# Point mutations in a minibinder against a DUF6950 domain-containing protein

The target is a DUF6950 domain-containing protein from Sphingomonadales.

Target sequence: MTRHHDWETRLGAYLRECRDVPFAWGKHDCCTFVGGAVLAMTGVDHIAAFRGHYRTARGAARALRRFGRGTLVKTVTSKAKPIKVALAQRGDVVLVDDGQGGEAVAIVLGAFAVGVGAHGDQEGLIKIERAAWRRAWRVN

Starting binder sequence: SKKEETAAGVKKIFNAEGLITDAQTDFLIQAVKDGQPLSELDVFSIMFQMDKKSKKRKELLKTIINSPAQDKAVKKLSKKFLAQ

Backbone model:
Amino acid sequence: MTRHHDWETRLGAYLRECRDVPFAWGKHDCCTFVGGAVLAMTGVDHIAAFRGHYRTARGAARALRRFGRGTLVKTVTSKAKPIKVALAQRGDVVLVDDGQGGEAVAIVLGAFAVGVGAHGDQEGLIKIERAAWRRAWRVN
Amino acid sequence: SKKEETAAGVKKIFNAEGLITDAQTDFLIQAVKDGQPLSELDVFSIMFQMDKKSKKRKELLKTIINSPAQDKAVKKLSKKFLAQ
């Protein structure tokens, strides 16, 4: 996959569209948000098979086994090249701790990443500090 | 060109590590006054990468809103963030 030449404009428009969308497993969660951001930047929809196929956190875990590679890390790694966290740049994907022993993904903006709350406990897009970033992948 | 150098400087600021400093914010304010267009993504970066208590963050958002060079979507988003 390759980013559109105007990927910054497309990502910005996507973030605007997402800002007021309520949390919903399988429709607007950390994974579908990141998948939609990558789709906006590159035209490739890596999560097409996942959309609408789960309605709970447990369902999301089953979807990773059914449609992915079993785990979030393995699933993202099957679709994008891992990079060092220190090399993550605007538009790249990061894995973050959700504060409850689970994992979530987010999109890097620069010094911070943005995501959707892993359990839907916050309104809108949330800021995720670099201290929480555990893994990164390059979005070309 | 001067225009290309300004655009590159803006990109460098938004891609840097850490919070955007007051000096960097002064550069952004002047760039917007000089007609540099920003994207909605840049406005999101202003919200996430600048100190919420910074008076210069408010000044930058107001400068964007009043700039004739900015798209309506950029101005509308900046207005929303200024009200927060």

All structures and binding outcomes described here are computed predictions, not measurements.

## Round 1: p.Asn15Asp

Mutant: p.Asn15Asp; predicted classification: affinity-neutral. Asn15, in binder helix 1, only grazes target Arg90. Aspartate could in principle pair with that arginine, but it forms no stable contact with the target, which may be why the added charge brings no benefit. The starting design remains the running best.

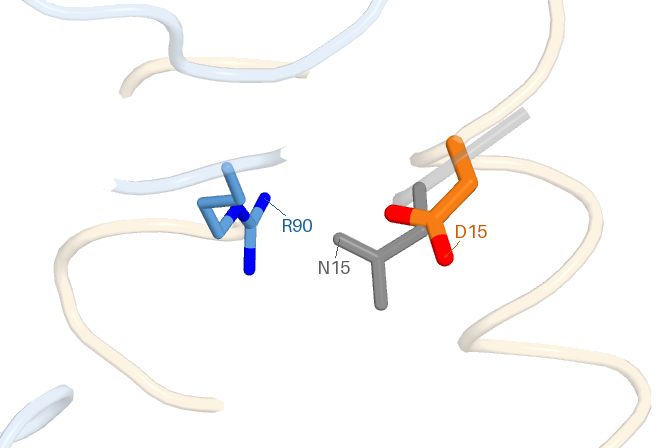
Binder mutation p.Asn15Asp near target Arg90, with the old side chain in gray, the new one in orange and the target residue in blue. Here and below, any dashes link polar atoms that lie close in one sampled model; some don't hold up in repeat predictions, and the text doesn't count them.

## Round 2: p.Gln49Thr

Introduce p.Gln49Thr and what you get is no real shift in predicted binding. Gln49, in binder helix 3, lies against the target loop of Gly110, Ala111 and Phe112. The shorter, still polar threonine keeps only Phe112, suggesting that the other contacts are dispensable. The mutation is not retained.

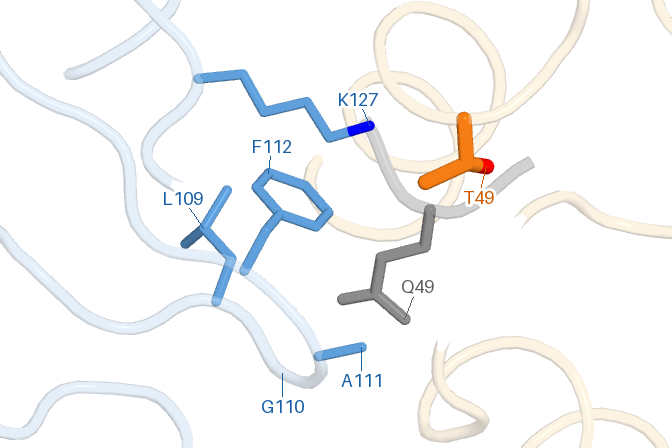
The p.Gln49Thr site with target Gly110, Ala111 and Phe112.

## Round 3: p.Glu17Phe

If we introduce p.Glu17Phe, what we see is looser predicted binding. Glu17, in a binder loop, rests against target Arg130 and forms a salt bridge with it. Phenylalanine preserves the packing but cannot offset the positive charge, so the lost salt bridge is the likely cost. Glu17 stays.

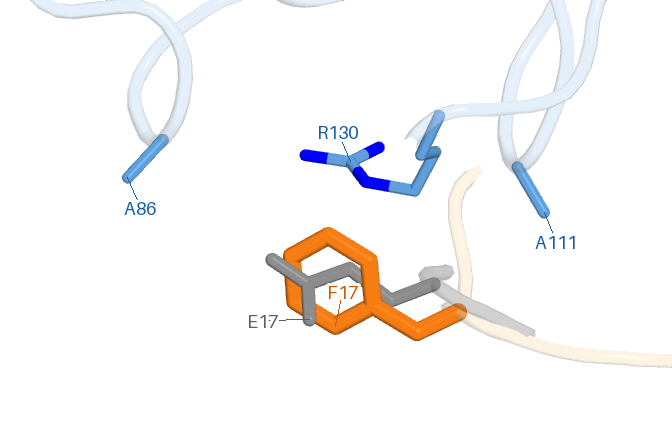
The p.Glu17Phe site with target Ala86, Ala111 and Arg130.

## Round 4: p.Phe44Gly

Mutant: p.Phe44Gly; predicted classification: strongly affinity-reducing. Phe44, in binder helix 3, lies across Leu15, Arg16 and Arg19 of a target helix. With glycine, the binder cannot be placed reliably on the target. Removing the ring probably sacrifices a broad nonpolar contact, and glycine may also destabilize the binder helix. Phe44 is kept.

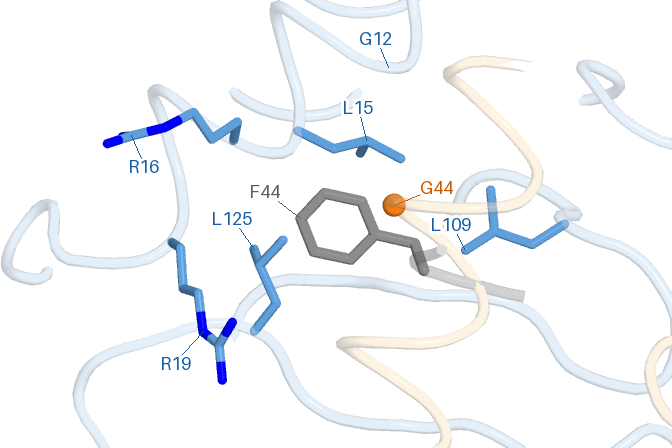
Close-up of p.Phe44Gly beside target Leu15, Arg16 and Arg19.

## Round 5: p.Asn15Ile

Introduce p.Asn15Ile and the result is essentially unchanged predicted binding. The glancing contact of this helix 1 position moves from target Arg90 to Ala111. Elsewhere, binder Phe14 and Phe48 gain backbone hydrogen bonds, while binder Leu41 and Phe48 lose contact with target Leu109. These shifts may cancel, and the running best is unchanged.

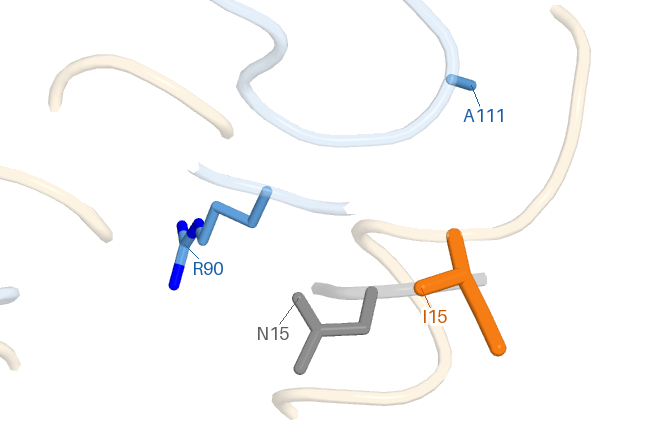
Close-up of p.Asn15Ile beside target Arg90 and Ala111.

## Round 6: p.Asn15Ser

If we introduce p.Asn15Ser, predicted binding holds steady. Serine brushes target Ala111 instead of Arg90, and the other contacts are unaltered. Acidic, hydrophobic and small polar replacements all behave alike, suggesting that binder position 15 contributes little. The starting design is still the running best.

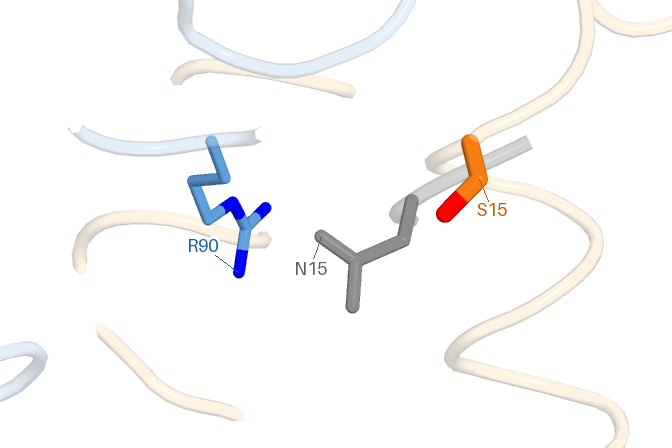
The p.Asn15Ser site with target Arg90.

## Round 7: p.Gln84Glu

Mutant: p.Gln84Glu; predicted classification: strongly affinity-enhancing. Gln84, the binder's C-terminal residue, hardly reaches target Arg19. Glutamate has nearly the same shape but carries a negative charge, and it forms a salt bridge with that arginine, the most plausible source of the gain.

Binder Phe48 also trades target Leu109 for Leu125 and gains a backbone hydrogen bond to target Lys127, while binder Gln49 leaves target Ala111. This variant becomes the running best.

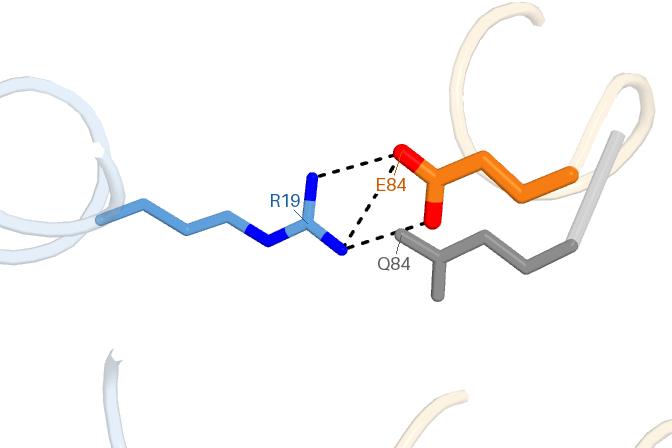
Close-up of p.Gln84Glu beside target Arg19.

## Round 8: p.Leu19Asn

Introduce p.Leu19Asn and what you get is an improvement in predicted binding. Binder loop residue Leu19 touches target Phe112 in the starting design but has no persistent partner in the running best. Asparagine only skims target Lys127, so the contacts do not explain the gain, although a polar residue may suit this loop better. The running best is now p.Leu19Asn/p.Gln84Glu.

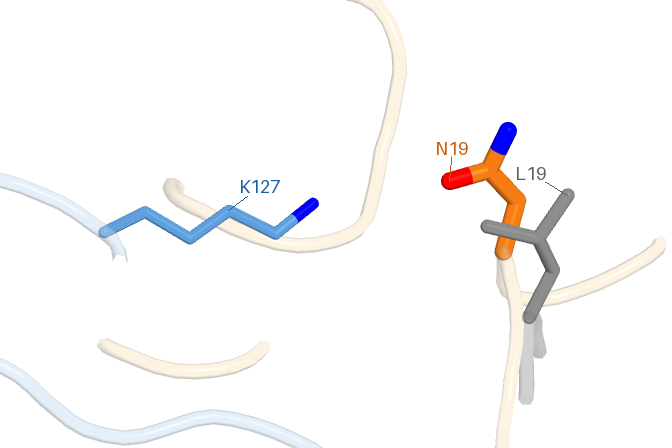
The p.Leu19Asn site with target Lys127.

## Round 9: p.Phe48Gln

If we introduce p.Phe48Gln, modelled binding loosens. Phe48, in binder helix 3, nestles among target Phe112, Val114, Leu125 and Lys127. Glutamine adds a hydrogen bond to the backbone of target Ala113 but gives up Val114 and Leu125. The new polar contact apparently cannot compensate for leaving those hydrophobic side chains, and Phe48 is retained.

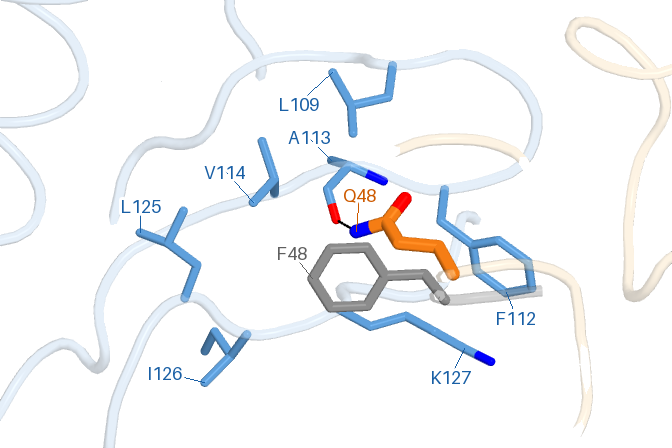
Close-up of p.Phe48Gln among target Phe112, Ala113, Val114, Leu125 and Lys127.

## Round 10: p.Gln49Val

Mutant: p.Gln49Val; predicted classification: strongly affinity-reducing. Valine contacts target Phe112 as glutamine does, although binder Ser45, a turn earlier in helix 3, loses touch with that ring. The similarly shaped threonine is tolerated in round 2, albeit in the starting design, so lost polarity is a likelier cause than branching alone. Gln49 stays.

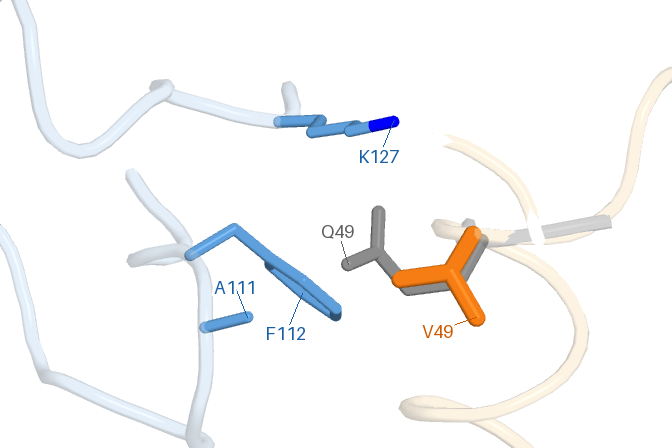
The p.Gln49Val site with target Ala111, Phe112 and Lys127.

## Round 11: p.Leu41Trp

Introduce p.Leu41Trp and the result is a steep decline in predicted binding. Leu41, in binder helix 3, fits between target Arg90 and the target helix bearing Glu8, Leu11 and Gly12. The tryptophan variant has no dependable bound arrangement from which to read contacts, but its double ring is probably too large for this space. The mutation is dropped.

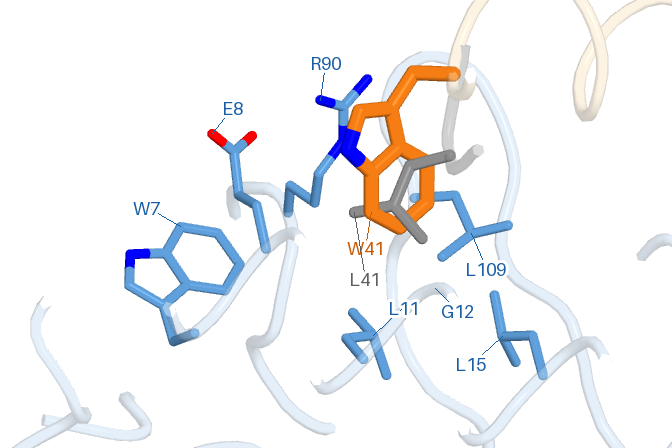
Close-up of p.Leu41Trp among target Glu8, Leu11, Gly12 and Arg90.

## Round 12: p.Leu41Phe

If we introduce p.Leu41Phe, what we see is weaker predicted binding. Compared with leucine, the ring loses target Gly12 and reaches Trp7, Leu15 and Leu109. However, binder Ser45 and Phe48 both lose target Phe112, and binder Asp42 approaches the like-charged target Glu8. The extra bulk may shift how helix 3 sits. The running best keeps Leu41.

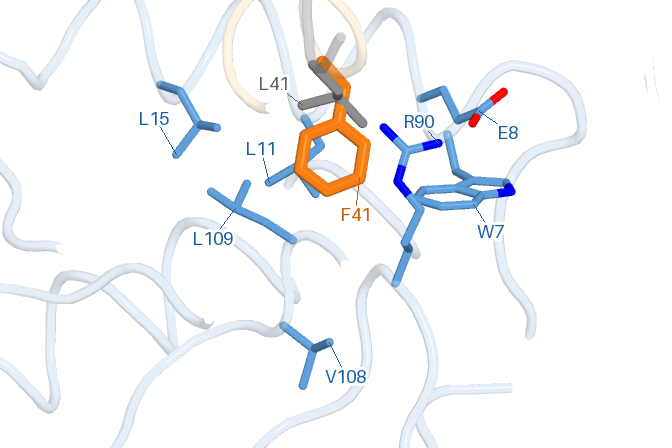
The p.Leu41Phe site with target Trp7, Glu8, Leu11, Leu15, Arg90 and Leu109.

## Round 13: p.Phe14Ile

Mutant: p.Phe14Ile; predicted classification: affinity-reducing. Phe14, in binder helix 1, lightly touches target Arg90, Gly110 and Ala111, and isoleucine is similarly marginal, with Leu109 replacing Gly110. The cost may be indirect: binder Lys11 nears the positive charge of target Arg90, and binder Phe81 leaves target Arg19. Phe14 is kept.

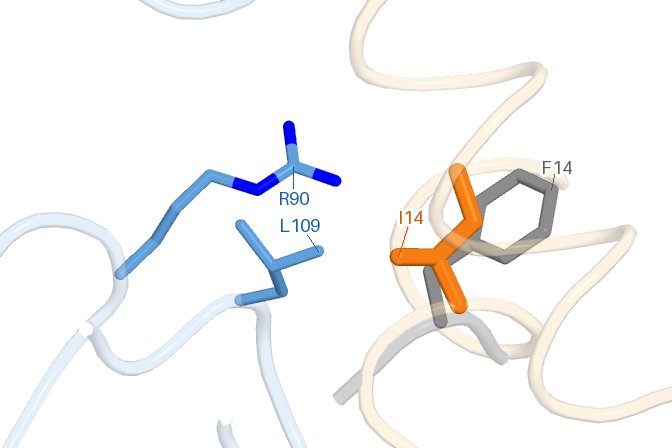
Close-up of p.Phe14Ile beside target Arg90 and Leu109.

## Round 14: p.Phe14Gly

Introduce p.Phe14Gly and what you get is a decline in computed binding. Glycine retains only a faint contact with target Arg90. That arginine gains a hydrogen bond to binder Asn15 but loses its salt bridge to binder Asp42, and again has binder Lys11 nearby. Both replacements suggest that the Phe14 ring helps organize its surroundings, and it stays.

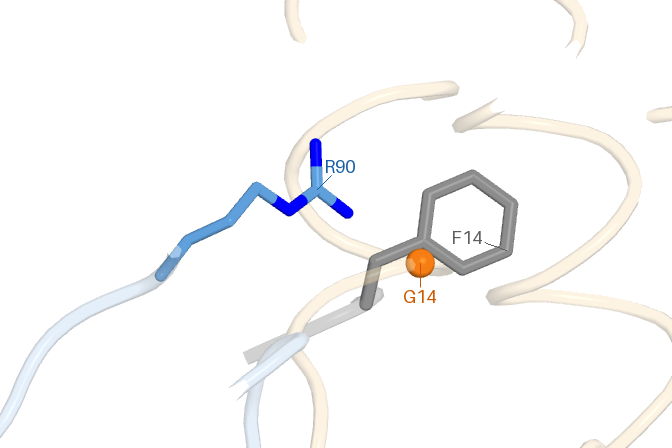
The p.Phe14Gly site with target Arg90.

## Round 15: p.Phe81Gln

If we introduce p.Phe81Gln, predicted binding becomes much looser. Phe81, in binder helix 5, rests on target Arg19, which glutamine scarcely contacts. An aromatic ring offers a favorable surface for arginine's long chain and flat, charged tip, and losing it probably outweighs a new contact between binder Phe48 and target Ile126. Phe81 is retained.

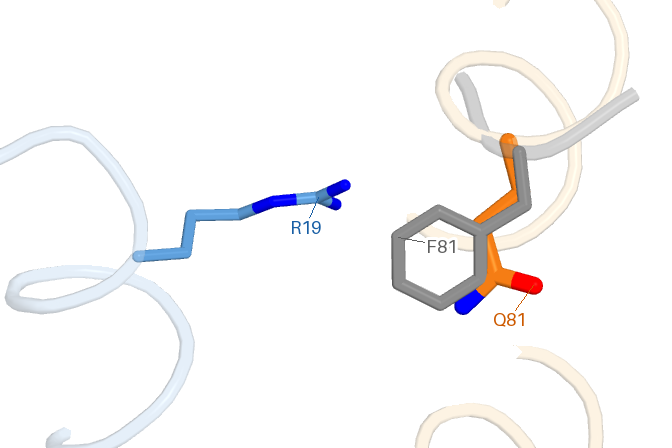
Close-up of p.Phe81Gln beside target Arg19.

## Round 16: p.Gln49Trp

Mutant: p.Gln49Trp; predicted classification: strongly affinity-reducing. As with valine, this helix 3 position keeps its contact with target Phe112 while binder Ser45 loses its own. That small change does not account for so large a penalty, but the result fits a preference for a polar side chain of modest size. The running best is unchanged.

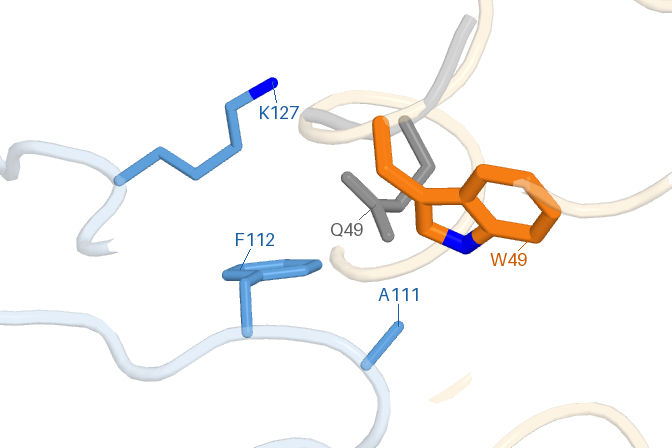
The p.Gln49Trp site with target Ala111, Phe112 and Lys127.

## Round 17: p.Leu41Tyr

Introduce p.Leu41Tyr and predicted binding falls sharply. Like phenylalanine, tyrosine exchanges target Gly12 for Trp7, Leu15 and Leu109, and it also hydrogen-bonds to the backbone of target Gly91 and Val108. Binder Ser45 again loses target Phe112. The added contacts apparently do not repay the cost of fitting a bulky ring and its hydroxyl into this space. The mutation is not carried forward.

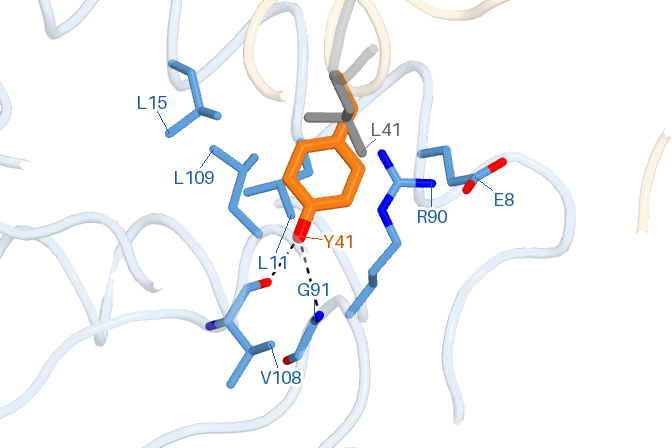
Close-up of p.Leu41Tyr among target Leu11, Leu15, Arg90, Gly91 and Val108.

## Round 18: p.Leu41Val

If we introduce p.Leu41Val, what we see is tighter predicted binding. Valine keeps target Glu8, Leu11 and Arg90 and exchanges Gly12 for Leu109. Binder loop residue Ser39 now rests against and hydrogen-bonds to target Glu8, and the backbones of binder Phe14 and target Ala111 form a hydrogen bond.

A smaller aliphatic side chain may let the binder settle closer, consistent with the penalties for all three aromatic replacements. The mutation joins the running best.

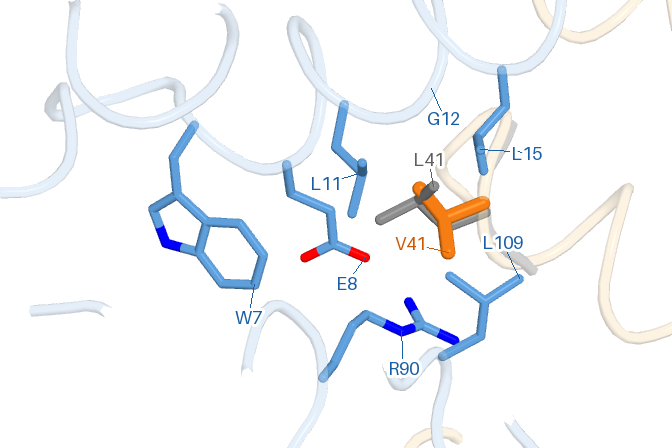
The p.Leu41Val site with target Glu8, Leu11, Gly12, Arg90 and Leu109.

## Round 19: p.Glu84Gln

Mutant: p.Glu84Gln; predicted classification: affinity-reducing. Restoring glutamine at the binder's C-terminus replaces the salt bridge to target Arg19 with a hydrogen bond, and no other contact changes. This supports the inference that the side chain's negative charge matters here. Glu84 is kept.

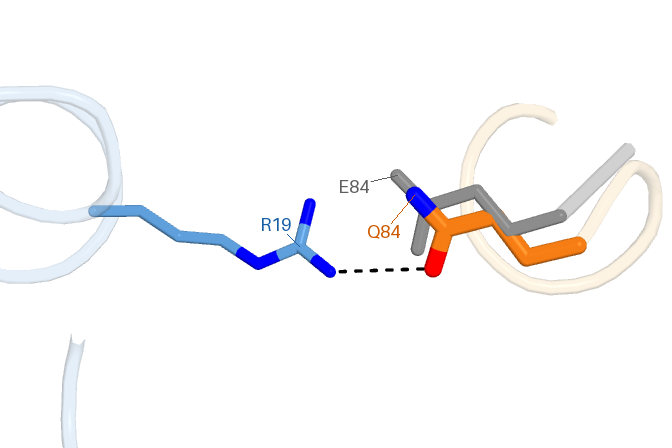
Close-up of p.Glu84Gln beside target Arg19.

## Final design

The best design overall is p.Leu19Asn/p.Leu41Val/p.Gln84Glu. It is predicted to bind far better than the starting design, and its interface is modelled with confidence.

Final binder sequence: SKKEETAAGVKKIFNAEGNITDAQTDFLIQAVKDGQPLSEVDVFSIMFQMDKKSKKRKELLKTIINSPAQDKAVKKLSKKFLAE

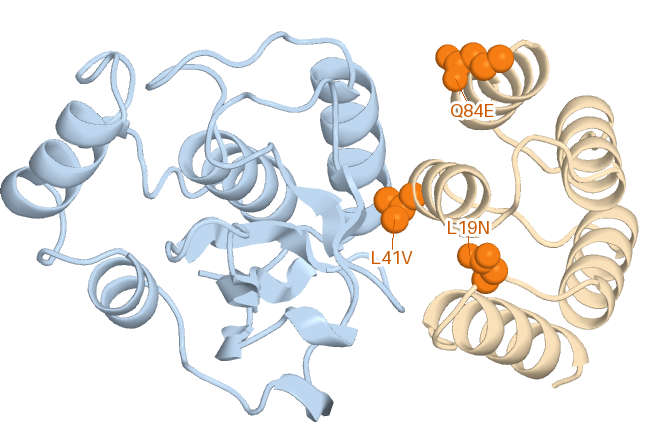
The final complex, with the target in pale blue, the binder in pale orange and the side chains that differ from the start as orange spheres.

## What the target wants from a binder

The predictions favor an interface carried by binder helix 3. Position 41 suits a compact aliphatic residue, with valine preferred to leucine. Phenylalanine is favored at 44, against target Leu15, Arg16 and Arg19, and at 48, against target Phe112, Val114, Leu125 and Lys127. Binder position 49 suits a polar residue such as glutamine.

Around this core, the predictions favor acidic partners for the target's arginines. Binder Glu84 pairs with target Arg19, which also takes the ring of binder Phe81. Glutamate is preferred to phenylalanine at binder position 17, beside target Arg130, although the final model shows only packing there. Binder Glu40 and Asp42 pair with target Arg16 and Arg90, respectively, but no mutation tests them. At the binder's periphery, phenylalanine is favored at 14 and asparagine at 19, while 15 tolerates varied side chains.

The predictions argue against aromatic bulk at binder position 41, valine or tryptophan at 49, removing the rings at 14, 44, 48 or 81, and neutralizing 17 or 84. Extra contacts alone do not ensure tighter predicted binding, which appears to depend more on matching each site's size and charge.